Designing an antibody Fv against Solenopsis venom allergen 2

The binder covers a surface of venom allergen 2, from Solenopsis fire ants, that is part helix and part loop. Greasy helical side chains lie between arginines, one loop carries a lysine and two aspartates, and the tail is rich in positive charge.

Target sequence: MKSFVLATCLLGFAQIIYADNKELKIIRKDVAECLRTLPKCGNQPDDPLARVDVWHCAMAKRGVYDNPDPAVIKERSMKMCTKIITDPANVENCKKVASRCVDRETQGPKSNRQKAVNIIGCALRAGVAETTVLARKK

Starting antibody: VH: EVQLVQSGAEVKKPGSSVKVSCKASGGNFLSDTINWVRQAPGQGLEWMGGIITLFGVANYAQKFQGRVTITADESTSTAYMELSSLRSEDTAVYFCARGLIKNPRVLDIWGQGTMVTVSS VL: QSVLTQPPSASGTPGLRVTISCSGSSSKIRDSGFNWYQHLPGTAPKLLIHSNNKRPSGVPDRFSGSKSGTSASLAISGLQSEDEADYYCAAWDSSLNEIVFGGGTKLTVL

The two are predicted to dock like this:
């Protein structure tokens, strides 16, 4: 006789690993506001989830880049992976990509803003946006 | 399988408003855009605007800016187009159409159309 | 007038090939490609070609599209009587942030 208590405990301990509906609603709202406020330029991708400026705006609203220390950016980026991706394998890939992109794009004398933009560009080139819950299967 | 079903024909007086609905079924409402295109009698197709349903963000043709409002209701999988300050020139068939996620300006599934007649 | 210019009419002979042209202003049309729609009056428009030359599933391979510079062409080979319809090209105008349609071409099959 299996009890709901065991299943409830396991789900409770795992909740911090995977996205939940509350966090999904927040990121949808943030992206929508970014889309309304960001300027439109002629060479931007048609898909809003392919735009570096959109993701940079949304992640900045979540405080990912508030502290310019690469270790803090990495930690916060990896936490965002668990908030916006539900598939466990894709969460782990997102964390690996985030770590690699932070390490690569925070080298050298660029401004903190440009480093953040470059981190997003690196992650988009790695296909991470297509694994998020926002990217919905066609 | 994806279908867009629109509300029925309407007869309106000049100066009033009309709100046409477009219900999506058999697909994923939040995956794409919903666009509105009209055709006046004897005329060609004219894009009015569209909405990214996932984010509720609309874009409007300049000609209709200020008179048209496009919205989406996720809970009912329905988009709406409201056109205000109607004139006789607004007599047309109004279509909704789905845009593809990777190229949202491509309108691949169309509703049956809604005739709106504006007469005094 | 329309940013995209089409001839108002065209005609073709059953079994033969017809082309319909679409000419755009070079500076205002976004390079997302040209789309083509078939419209039988009393029905909904139907997508025939997207991204200049791509056919959606269910569109016969006798319909083809091409682009040259800011101009596009729809070709219909093996012309059939049911191809008699209005045909519209469409593109994105990035300066206006709008989908623009050509004026349409009424195709008659003789």
């Amino acid at each position: 006789m299996k009890s709901f208590v065991l299943a409830t405990c396991l789900l409770g301990f795992a909740q911090i690993i995977y996205a939940d509906n509350k966090e999904l609603k927040i990121i949808r709202k943030d992206v929508a506001e970014c889309l309304r406020t960001l300027p439109k330029c002629g060479n931007q991708p048609d898909d809003p989830l392919a735009r570096v400026d959109v993701w940079h705006c949304a992640m900045a609203k979540r405080g990912v880049y508030d502290n310019p220390d690469p270790a803090v950016i990495k930690e916060r980026s990896m936490k965002m992976c668990t908030k916006i991706i539900t598939d466990p394998a894709n969460v782990e890939n997102c964390k690996k990509v985030a770590s690699r992109c932070v390490d690569r794009e925070t080298q050298g004398p660029k401004s903190n803003r440009q480093k953040a933009v470059n981190i997003i560009g690196c992650a988009l080139r790695a296909g991470v946006a297509e694994t998020t819950v926002l990217a919905r299967k066609k | 399988e994806v279908q867009l079903v629109q509300s029925g024909a309407e007869v309106k007086k000049p100066g009033s408003s009309v709100k046409v609905s477009c219900k999506a079924s058999g697909g994923n409402f939040l995956s794409d855009t919903i666009n509105w295109v009209r055709q006046a009698p004897g005329q060609g197709l004219e894009w009015m605007g569209g909405i990214i349903t996932l984010f509720g963000v609309a874009n409007y043709a300049q000609k209709f800016q200020g008179r048209v409002t496009i919205t989406a209701d996720e809970s009912t999988s329905t988009a709406y187009m409201e056109l205000s300050s109607l004139r006789s020139e607004d007599t047309a068939v109004y279509f909704c159409a789905r845009g593809l996620i990777k190229n949202p300006r491509v309108l691949d599934i169309w509703g049956q159309g809604t005739m709106v007649t504006v007469s005094s | 007038q329309s940013v995209l210019t089409q001839p108002p009419s065209a005609s073709g002979t059953p079994g033969l090939r017809v082309t319909i042209s679409c000419s755009g202003s070079s500076s205002k049309i976004r390079d997302s490609g040209f789309n083509w729609y078939q419209h039988l009056p009393g029905t909904a428009p139907k997508l025939l070609i997207h991204s200049n030359n791509k056919r959606p599933s269910g569109v016969p391979d006798r319909f083809s599209g091409s682009k040259s510079g800011t101009s596009a062409s729809l070709a219909i080979s093996g012309l059939q009587s049911e191809d008699e319809a209005d045909y519209y090209c469409a593109a994105w105008d990035s300066s206006l942030n709008e989908i623009v349609f050509g004026g349409g071409t009424k195709l008659t099959v003789l």

Every structure and outcome here comes from a model: plausible, but unconfirmed by experiment. Numbering runs sequentially along each chain. Antibody residues and substitutions carry a heavy-chain or light-chain label, and other residues belong to the target.

At the start, heavy-chain L54, F55, G56 and V57 of CDR-H2 lie along the target's R28–R36 helix, and heavy-chain E74 forms a salt bridge to R28. CDR-H3 reaches D46, E130 and K138, while CDR-L1 meets Q44 and D46. Each mutant is built on, and compared with, the best design so far.

1. Will heavy-chain I52F/F55L with light-chain R30I let the binder engage the target more strongly? Prediction: No, far less strongly. Heavy-chain F55 lies against R28, V31, A32, L35 and L49, and leucine offers less surface. Phenylalanine adds bulk where heavy-chain I52 only grazes L35 and P48, and isoleucine cannot replace light-chain R30's salt bridge to D46. The mutant has no reliable pose, and any of the three could be responsible.

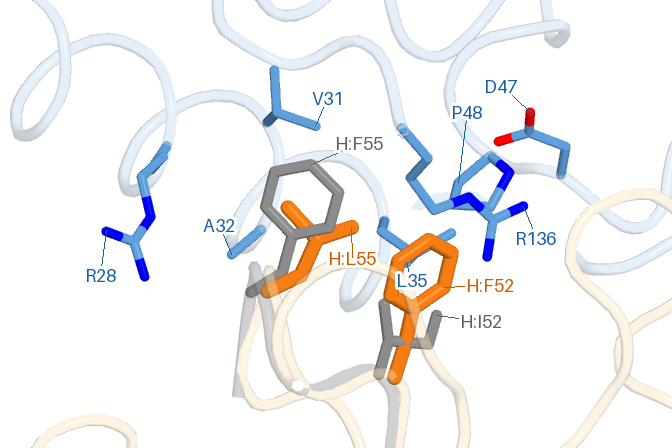
Heavy-chain F55L and I52F near target V31, L35 and P48, with old side chains gray, new ones orange and target residues blue. Throughout, dashed lines are the polar contacts of just the one model drawn; only those that persist from model to model count as bonds in the text.

2. Does heavy-chain L54D bind better or worse than the best design so far? Prediction: Much worse. The leucine rests against R28 and L134, and its backbone hydrogen-bonds to R28. Aspartate might seem a natural partner for arginine, yet the model finds no convincing complex. This spot probably needs nonpolar cover for L134 and the arginine's hydrocarbon stem.

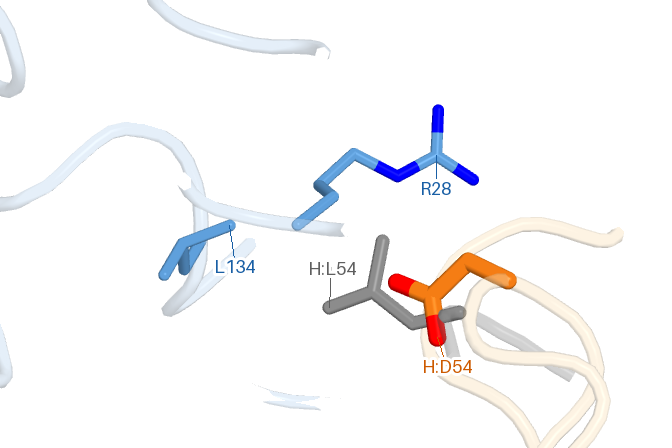
Heavy-chain L54D laid onto the earlier pose, beside target R28 and L134.

3. Would dropping heavy-chain L30E/S31W/I52V/L54Q from the panel mean missing a better binder? Prediction: No, binding declines steeply. The first three positions only skim the target, whereas heavy-chain L54 makes firm contacts. A polar residue there is again a suspect, though the bulky tryptophan near R136 could also interfere. No dependable pose emerges to settle it.

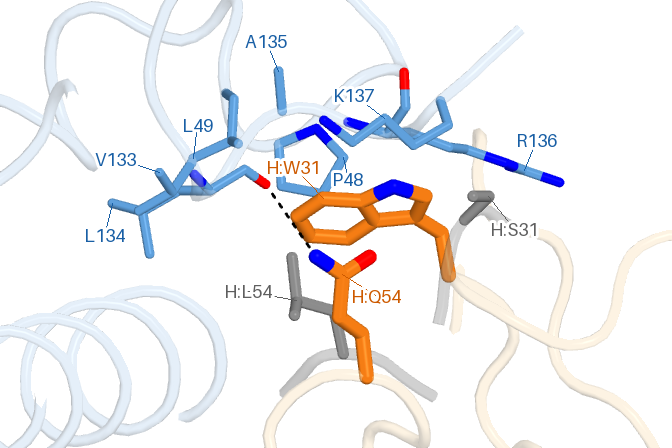
Heavy-chain L54Q and S31W near target L134, R136 and K137.

4. What affinity change is expected for heavy-chain L54S/F55I/V57L/I101T? Prediction: A large decrease. Three substitutions reshape the CDR-H2 patch covering R28, V31, A32, L35 and R36, and the fourth shrinks a CDR-H3 side chain resting on K138. The binding mode becomes uncertain, plausibly because so much nonpolar packing changes at once.

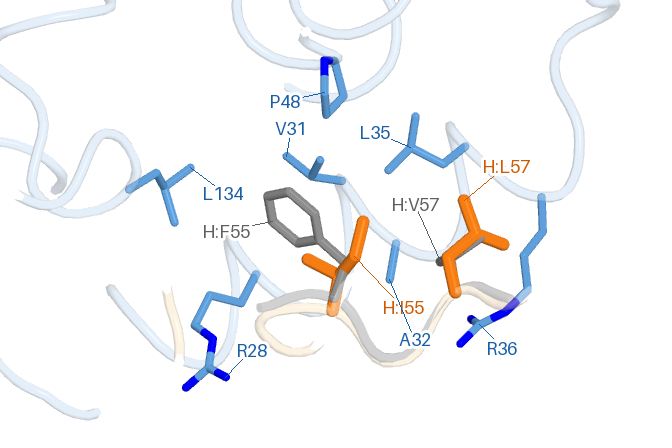
Heavy-chain F55I and V57L laid onto the earlier pose, with target V31, A32, L35 and R36.

5. Will heavy-chain N28I/L30I/S31K/I52L strengthen the hold on the target? Prediction: No, it stays about the same. Heavy-chain K31 hydrogen-bonds to the backbone of V133 and A135 and packs against A135 and R136, where serine barely reached the target. The other three touch little or nothing. Meanwhile heavy-chain K102 loses its salt bridge to E130, which may cancel the gains. The starting design stays.

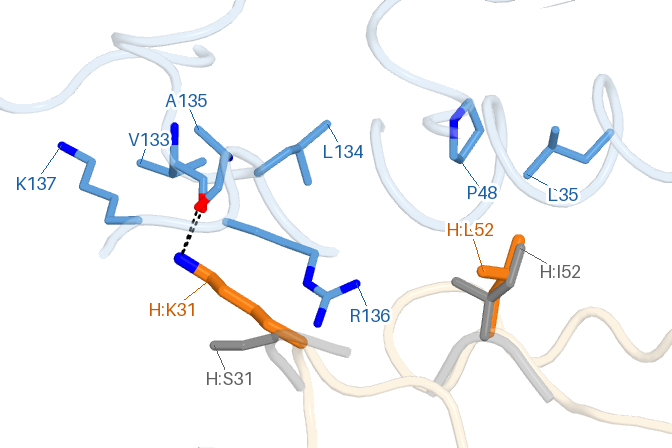
Heavy-chain S31K and I52L with target L35, P48, V133, A135 and R136.

6. Is binding better or worse with heavy-chain G56I/V57I and light-chain S32T? Prediction: Far worse. Heavy-chain G56 hydrogen-bonds to R36 through its backbone, heavy-chain V57 sits on A32, L35 and R36, and light-chain S32 just brushes D46. No trustworthy pose remains. A branched side chain in place of glycine may strain the CDR-H2 turn, but that substitution is not isolated.

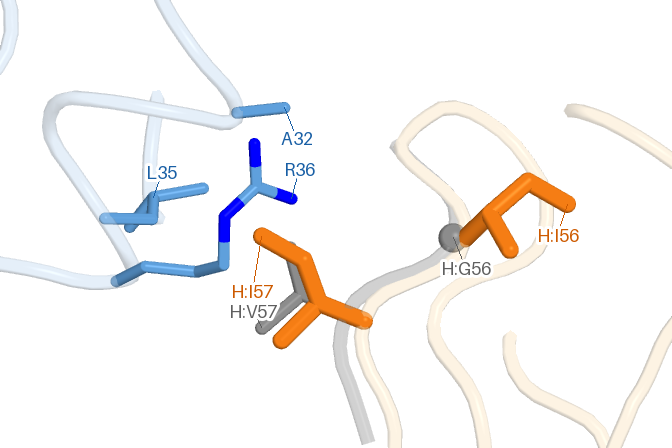
Heavy-chain V57I and G56I beside target A32, L35 and R36.

7. Would leaving out heavy-chain N103K mean missing a better binder? Prediction: Yes, it binds better. The contacts do not explain why: this CDR-H3 asparagine barely reaches D46, and the lysine has no lasting partner. Longer-range attraction to D46 and D47 is one possibility. The substitution is carried forward.

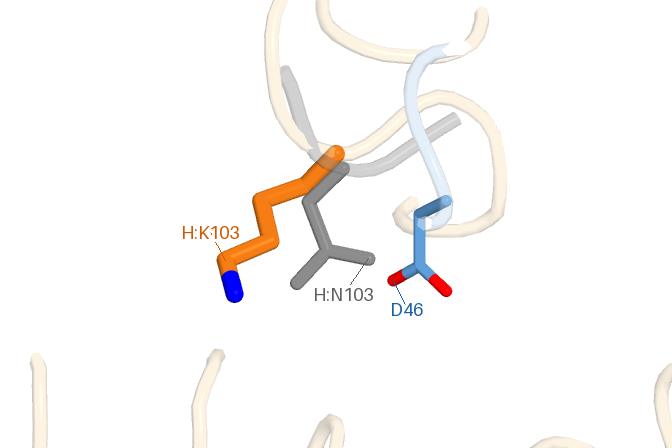
Heavy-chain N103K near target D46.

8. How should affinity change with heavy-chain L30Y/S31Q/L54D and light-chain R30Q? Prediction: It falls sharply, with no credible pose. In the best design so far, heavy-chain S31 touches R136 and hydrogen-bonds to the K137 backbone, while light-chain R30 no longer has a steady contact. Heavy-chain L54 now covers R136 as well as R28 and L134. Aspartate there was costly alone and could account for this result too.

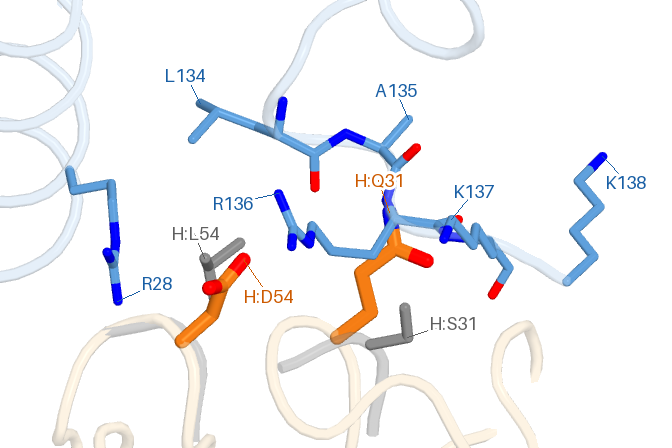
Heavy-chain L54D and S31Q laid onto the earlier pose, with target R28, L134, R136 and K137.

9. Will heavy-chain L54V make the binder engage more strongly? Prediction: No, about as strongly. Valine still packs on R28 and trades L134 and R136 for A135, which heavy-chain I101 also picks up. The backbone hydrogen bond to R28 goes, as does heavy-chain E74's salt bridge. A compact aliphatic side chain apparently matters more than those particular bonds. Leucine is retained.

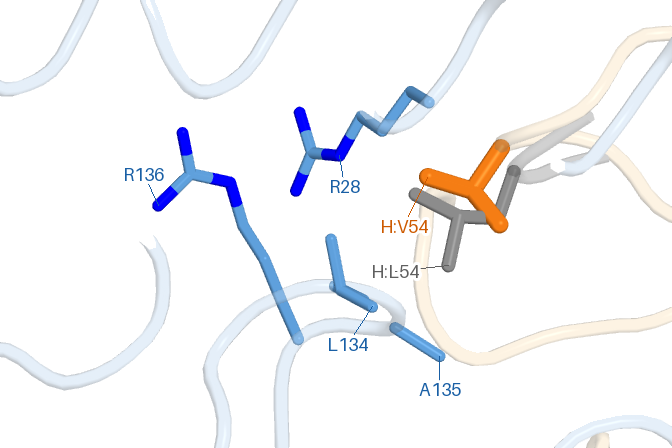
Heavy-chain L54V with target R28, L134, A135 and R136.

10. Does heavy-chain L30Y/V57Q with light-chain R30A bind better or worse? Prediction: Much worse, and the model cannot place it confidently. Of the three original residues, only heavy-chain V57 makes firm contacts, with A32, L35 and R36. A polar amide on that largely greasy surface is the likeliest cause, though the other two are not cleared.

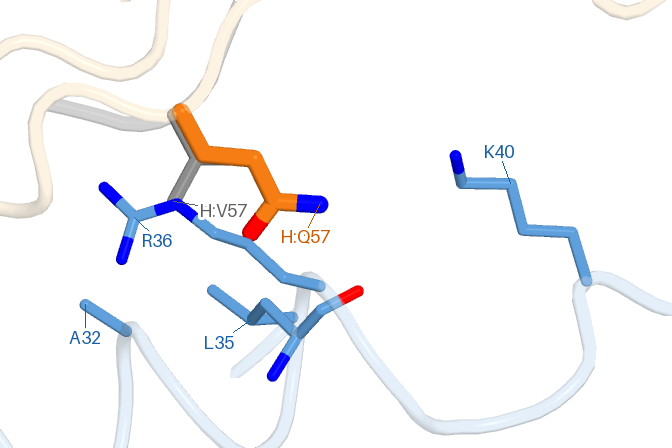
Heavy-chain V57Q laid onto the earlier pose, with target A32, L35, R36 and K40.

11. Would skipping heavy-chain G56P mean passing over a better binder? Prediction: No, binding drops a long way. Proline preserves the backbone hydrogen bond to R36, but its neighbours suffer: heavy-chain L54 loses R136, heavy-chain F55 loses L49 and heavy-chain V57 loses R36. Glycine probably permits a loop shape that seats all three.

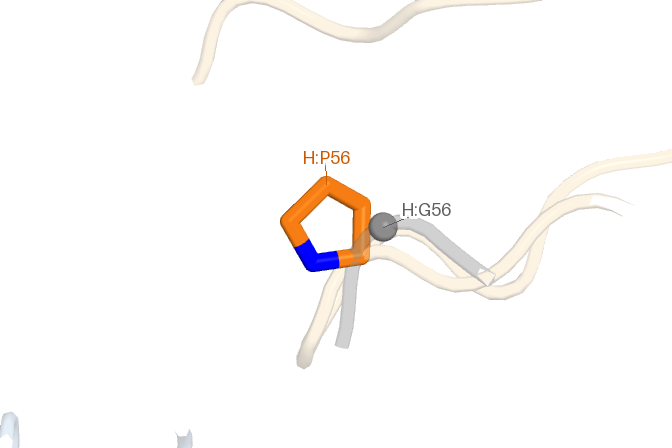
Heavy-chain G56P, with no target residue close enough to be drawn.

12. What is the expected affinity change for heavy-chain D32F/K102R with light-chain D31R? Prediction: An increase. Heavy-chain K102 pairs only with E130, whereas arginine's broad charged tip bridges both D47 and E130. Light-chain R31 hydrogen-bonds to N43 and the G42 backbone, where aspartate had no steady contact, and light-chain N97 settles against K40. Heavy-chain F32 finds no stable partner. The arginines look like the contributors, though neither is tested alone. All three substitutions are kept.

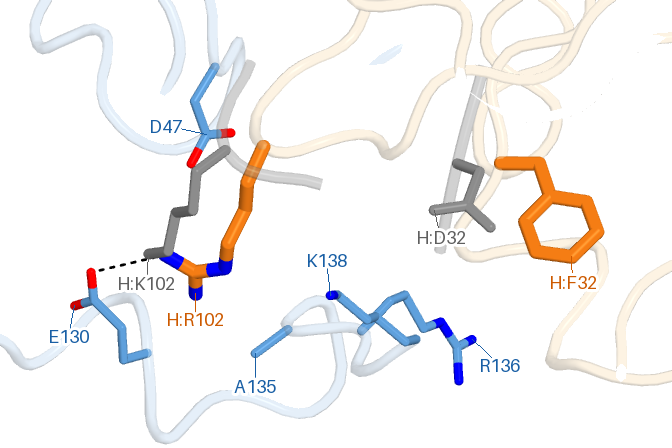
Heavy-chain K102R and D32F with target D47, E130 and R136.

13. Will heavy-chain F55T/N59E with light-chain R31T tighten binding? Prediction: No, it weakens greatly, leaving no reliable pose. Threonine cannot match the ring's spread across R28, V31, A32, L35, L49 and L134. Light-chain R31's reach to G42 and N43 is also removed. Glutamate could in principle pair with K40, which heavy-chain N59 hydrogen-bonds to, but any benefit is hidden.

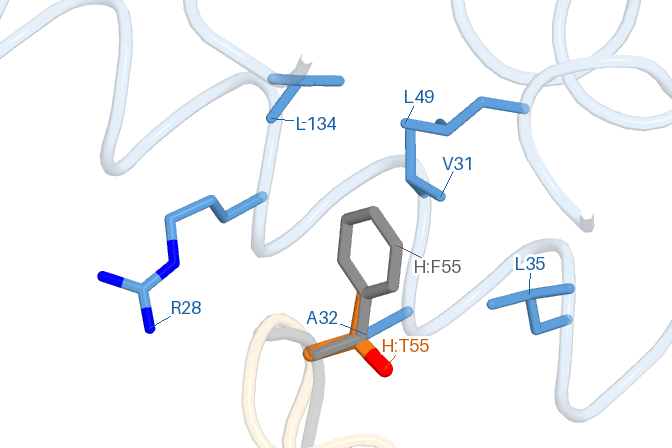
Heavy-chain F55T laid onto the earlier pose, with target R28, V31, A32, L35, L49 and L134.

14. Does heavy-chain L54Y/P104V with light-chain N97S improve or worsen binding? Prediction: It worsens considerably, and the pose is uncertain. Tyrosine may be too large for the leucine's place among R28, L134 and R136. Replacing heavy-chain P104, which rests on D46, could loosen CDR-H3, and serine shortens light-chain N97's reach toward K40. These effects cannot be separated.

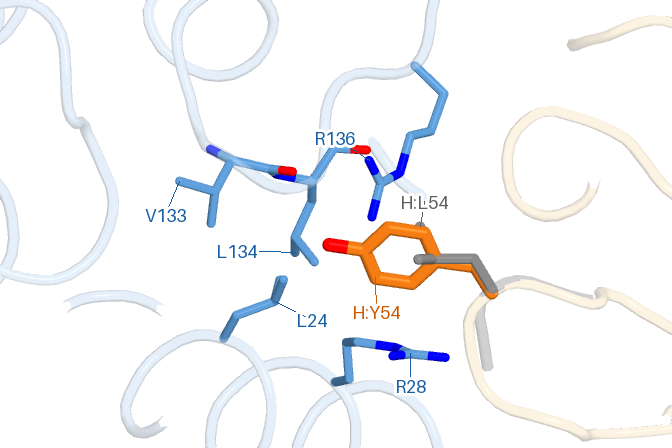
Heavy-chain L54Y laid onto the earlier pose, with target R28, L134 and R136.

15. Would dropping heavy-chain T33A/I52L with light-chain N97D/E98S mean missing a better binder? Prediction: Yes, binding improves. Light-chain D97 in CDR-L3 keeps asparagine's packing on K40 and adds a salt bridge, the most evident explanation, though not an isolated one. Heavy-chain L52 still only grazes L35 and P48, and the other two make no steady contact. Heavy-chain R102 gains L49 and A135, while heavy-chain I101 leaves P48. All four substitutions go forward.

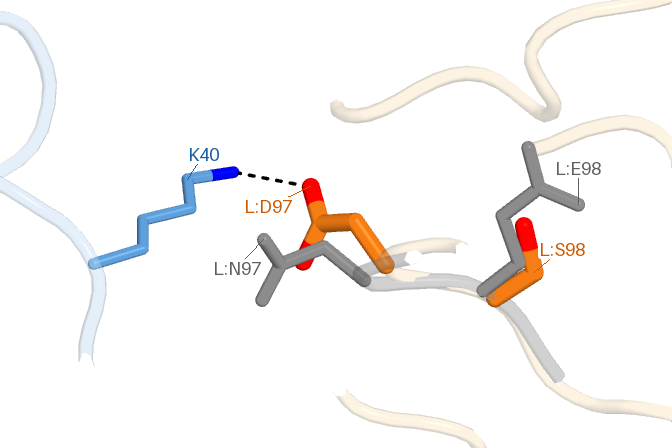
Light-chain N97D and E98S near target K40.

16. What should heavy-chain N28H/V57F/N59Y do to affinity? Prediction: Lower it. Heavy-chain H28 packs on K138 but lacks asparagine's backbone hydrogen bond to it. Heavy-chain F57 keeps L35 and R36 but loses A32, and heavy-chain Y59 gives up the hydrogen bond to K40. The larger rings seem to fit less well than the residues they replace.

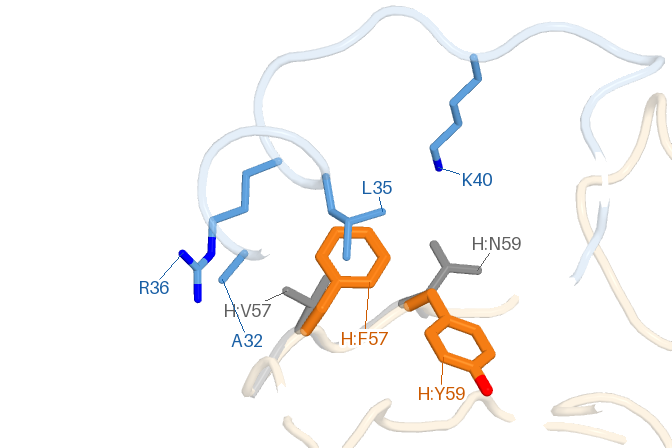
Heavy-chain V57F and N59Y with target A32, L35, R36 and K40.

17. Will heavy-chain V106I let the binder engage more strongly? Prediction: No, about as strongly. Neither side chain at this CDR-H3 position stays in contact with the target, so the extra carbon probably has little to act on. Valine stays.

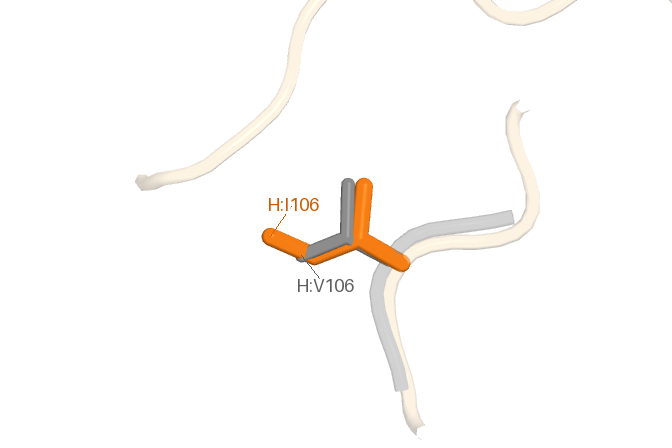
Heavy-chain V106I, with no target residue near enough to be drawn.

The best design overall is mutant 15, which carries heavy-chain D32F/T33A/I52L/K102R/N103K and light-chain D31R/N97D/E98S. It is predicted to bind far better than the start, with a confidently modelled interface.

Final antibody: VH: EVQLVQSGAEVKKPGSSVKVSCKASGGNFLSFAINWVRQAPGQGLEWMGGILTLFGVANYAQKFQGRVTITADESTSTAYMELSSLRSEDTAVYFCARGLIRKPRVLDIWGQGTMVTVSS VL: QSVLTQPPSASGTPGLRVTISCSGSSSKIRRSGFNWYQHLPGTAPKLLIHSNNKRPSGVPDRFSGSKSGTSASLAISGLQSEDEADYYCAAWDSSLDSIVFGGGTKLTVL

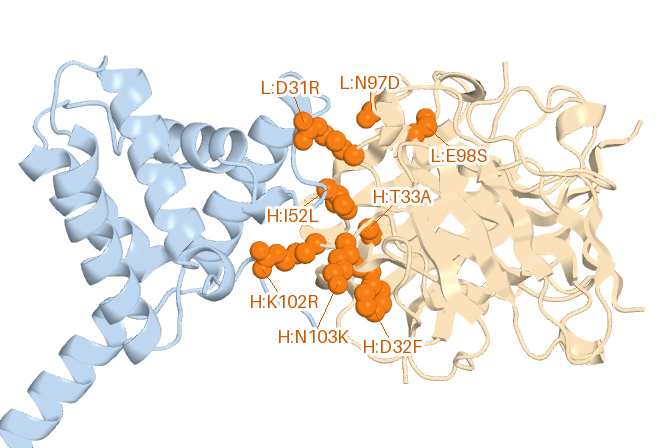
The final complex, with the target pale blue, the binder pale orange and side chains that differ from the start as orange spheres.

On the target's R28–R36 helix, the predictions favor a close-fitting nonpolar CDR-H2. That means heavy-chain L54 (or valine) against R28, heavy-chain F55 across V31, A32 and L35, heavy-chain G56 at the turn, and heavy-chain V57 on A32, L35 and R36. The evidence is firmest for heavy-chain positions 54 and 56, which were changed alone.

Around that core, they favor complementary charge and hydrogen bonding. Heavy-chain R102 spans D47 and E130, heavy-chain P104 and R105 meet D46, and heavy-chain K103 helps without steady contact. Light-chain D97 and heavy-chain N59 hold K40, light-chain R31 reaches N43, and heavy-chain N28 and S31 hydrogen-bond to the K138 backbone.

The predictions argue against aspartate at heavy-chain position 54 and proline at heavy-chain position 56. Less certainly, since these came in combinations, they disfavor other polar or bulky residues at heavy-chain positions 54 and 57, and anything smaller than phenylalanine at heavy-chain position 55.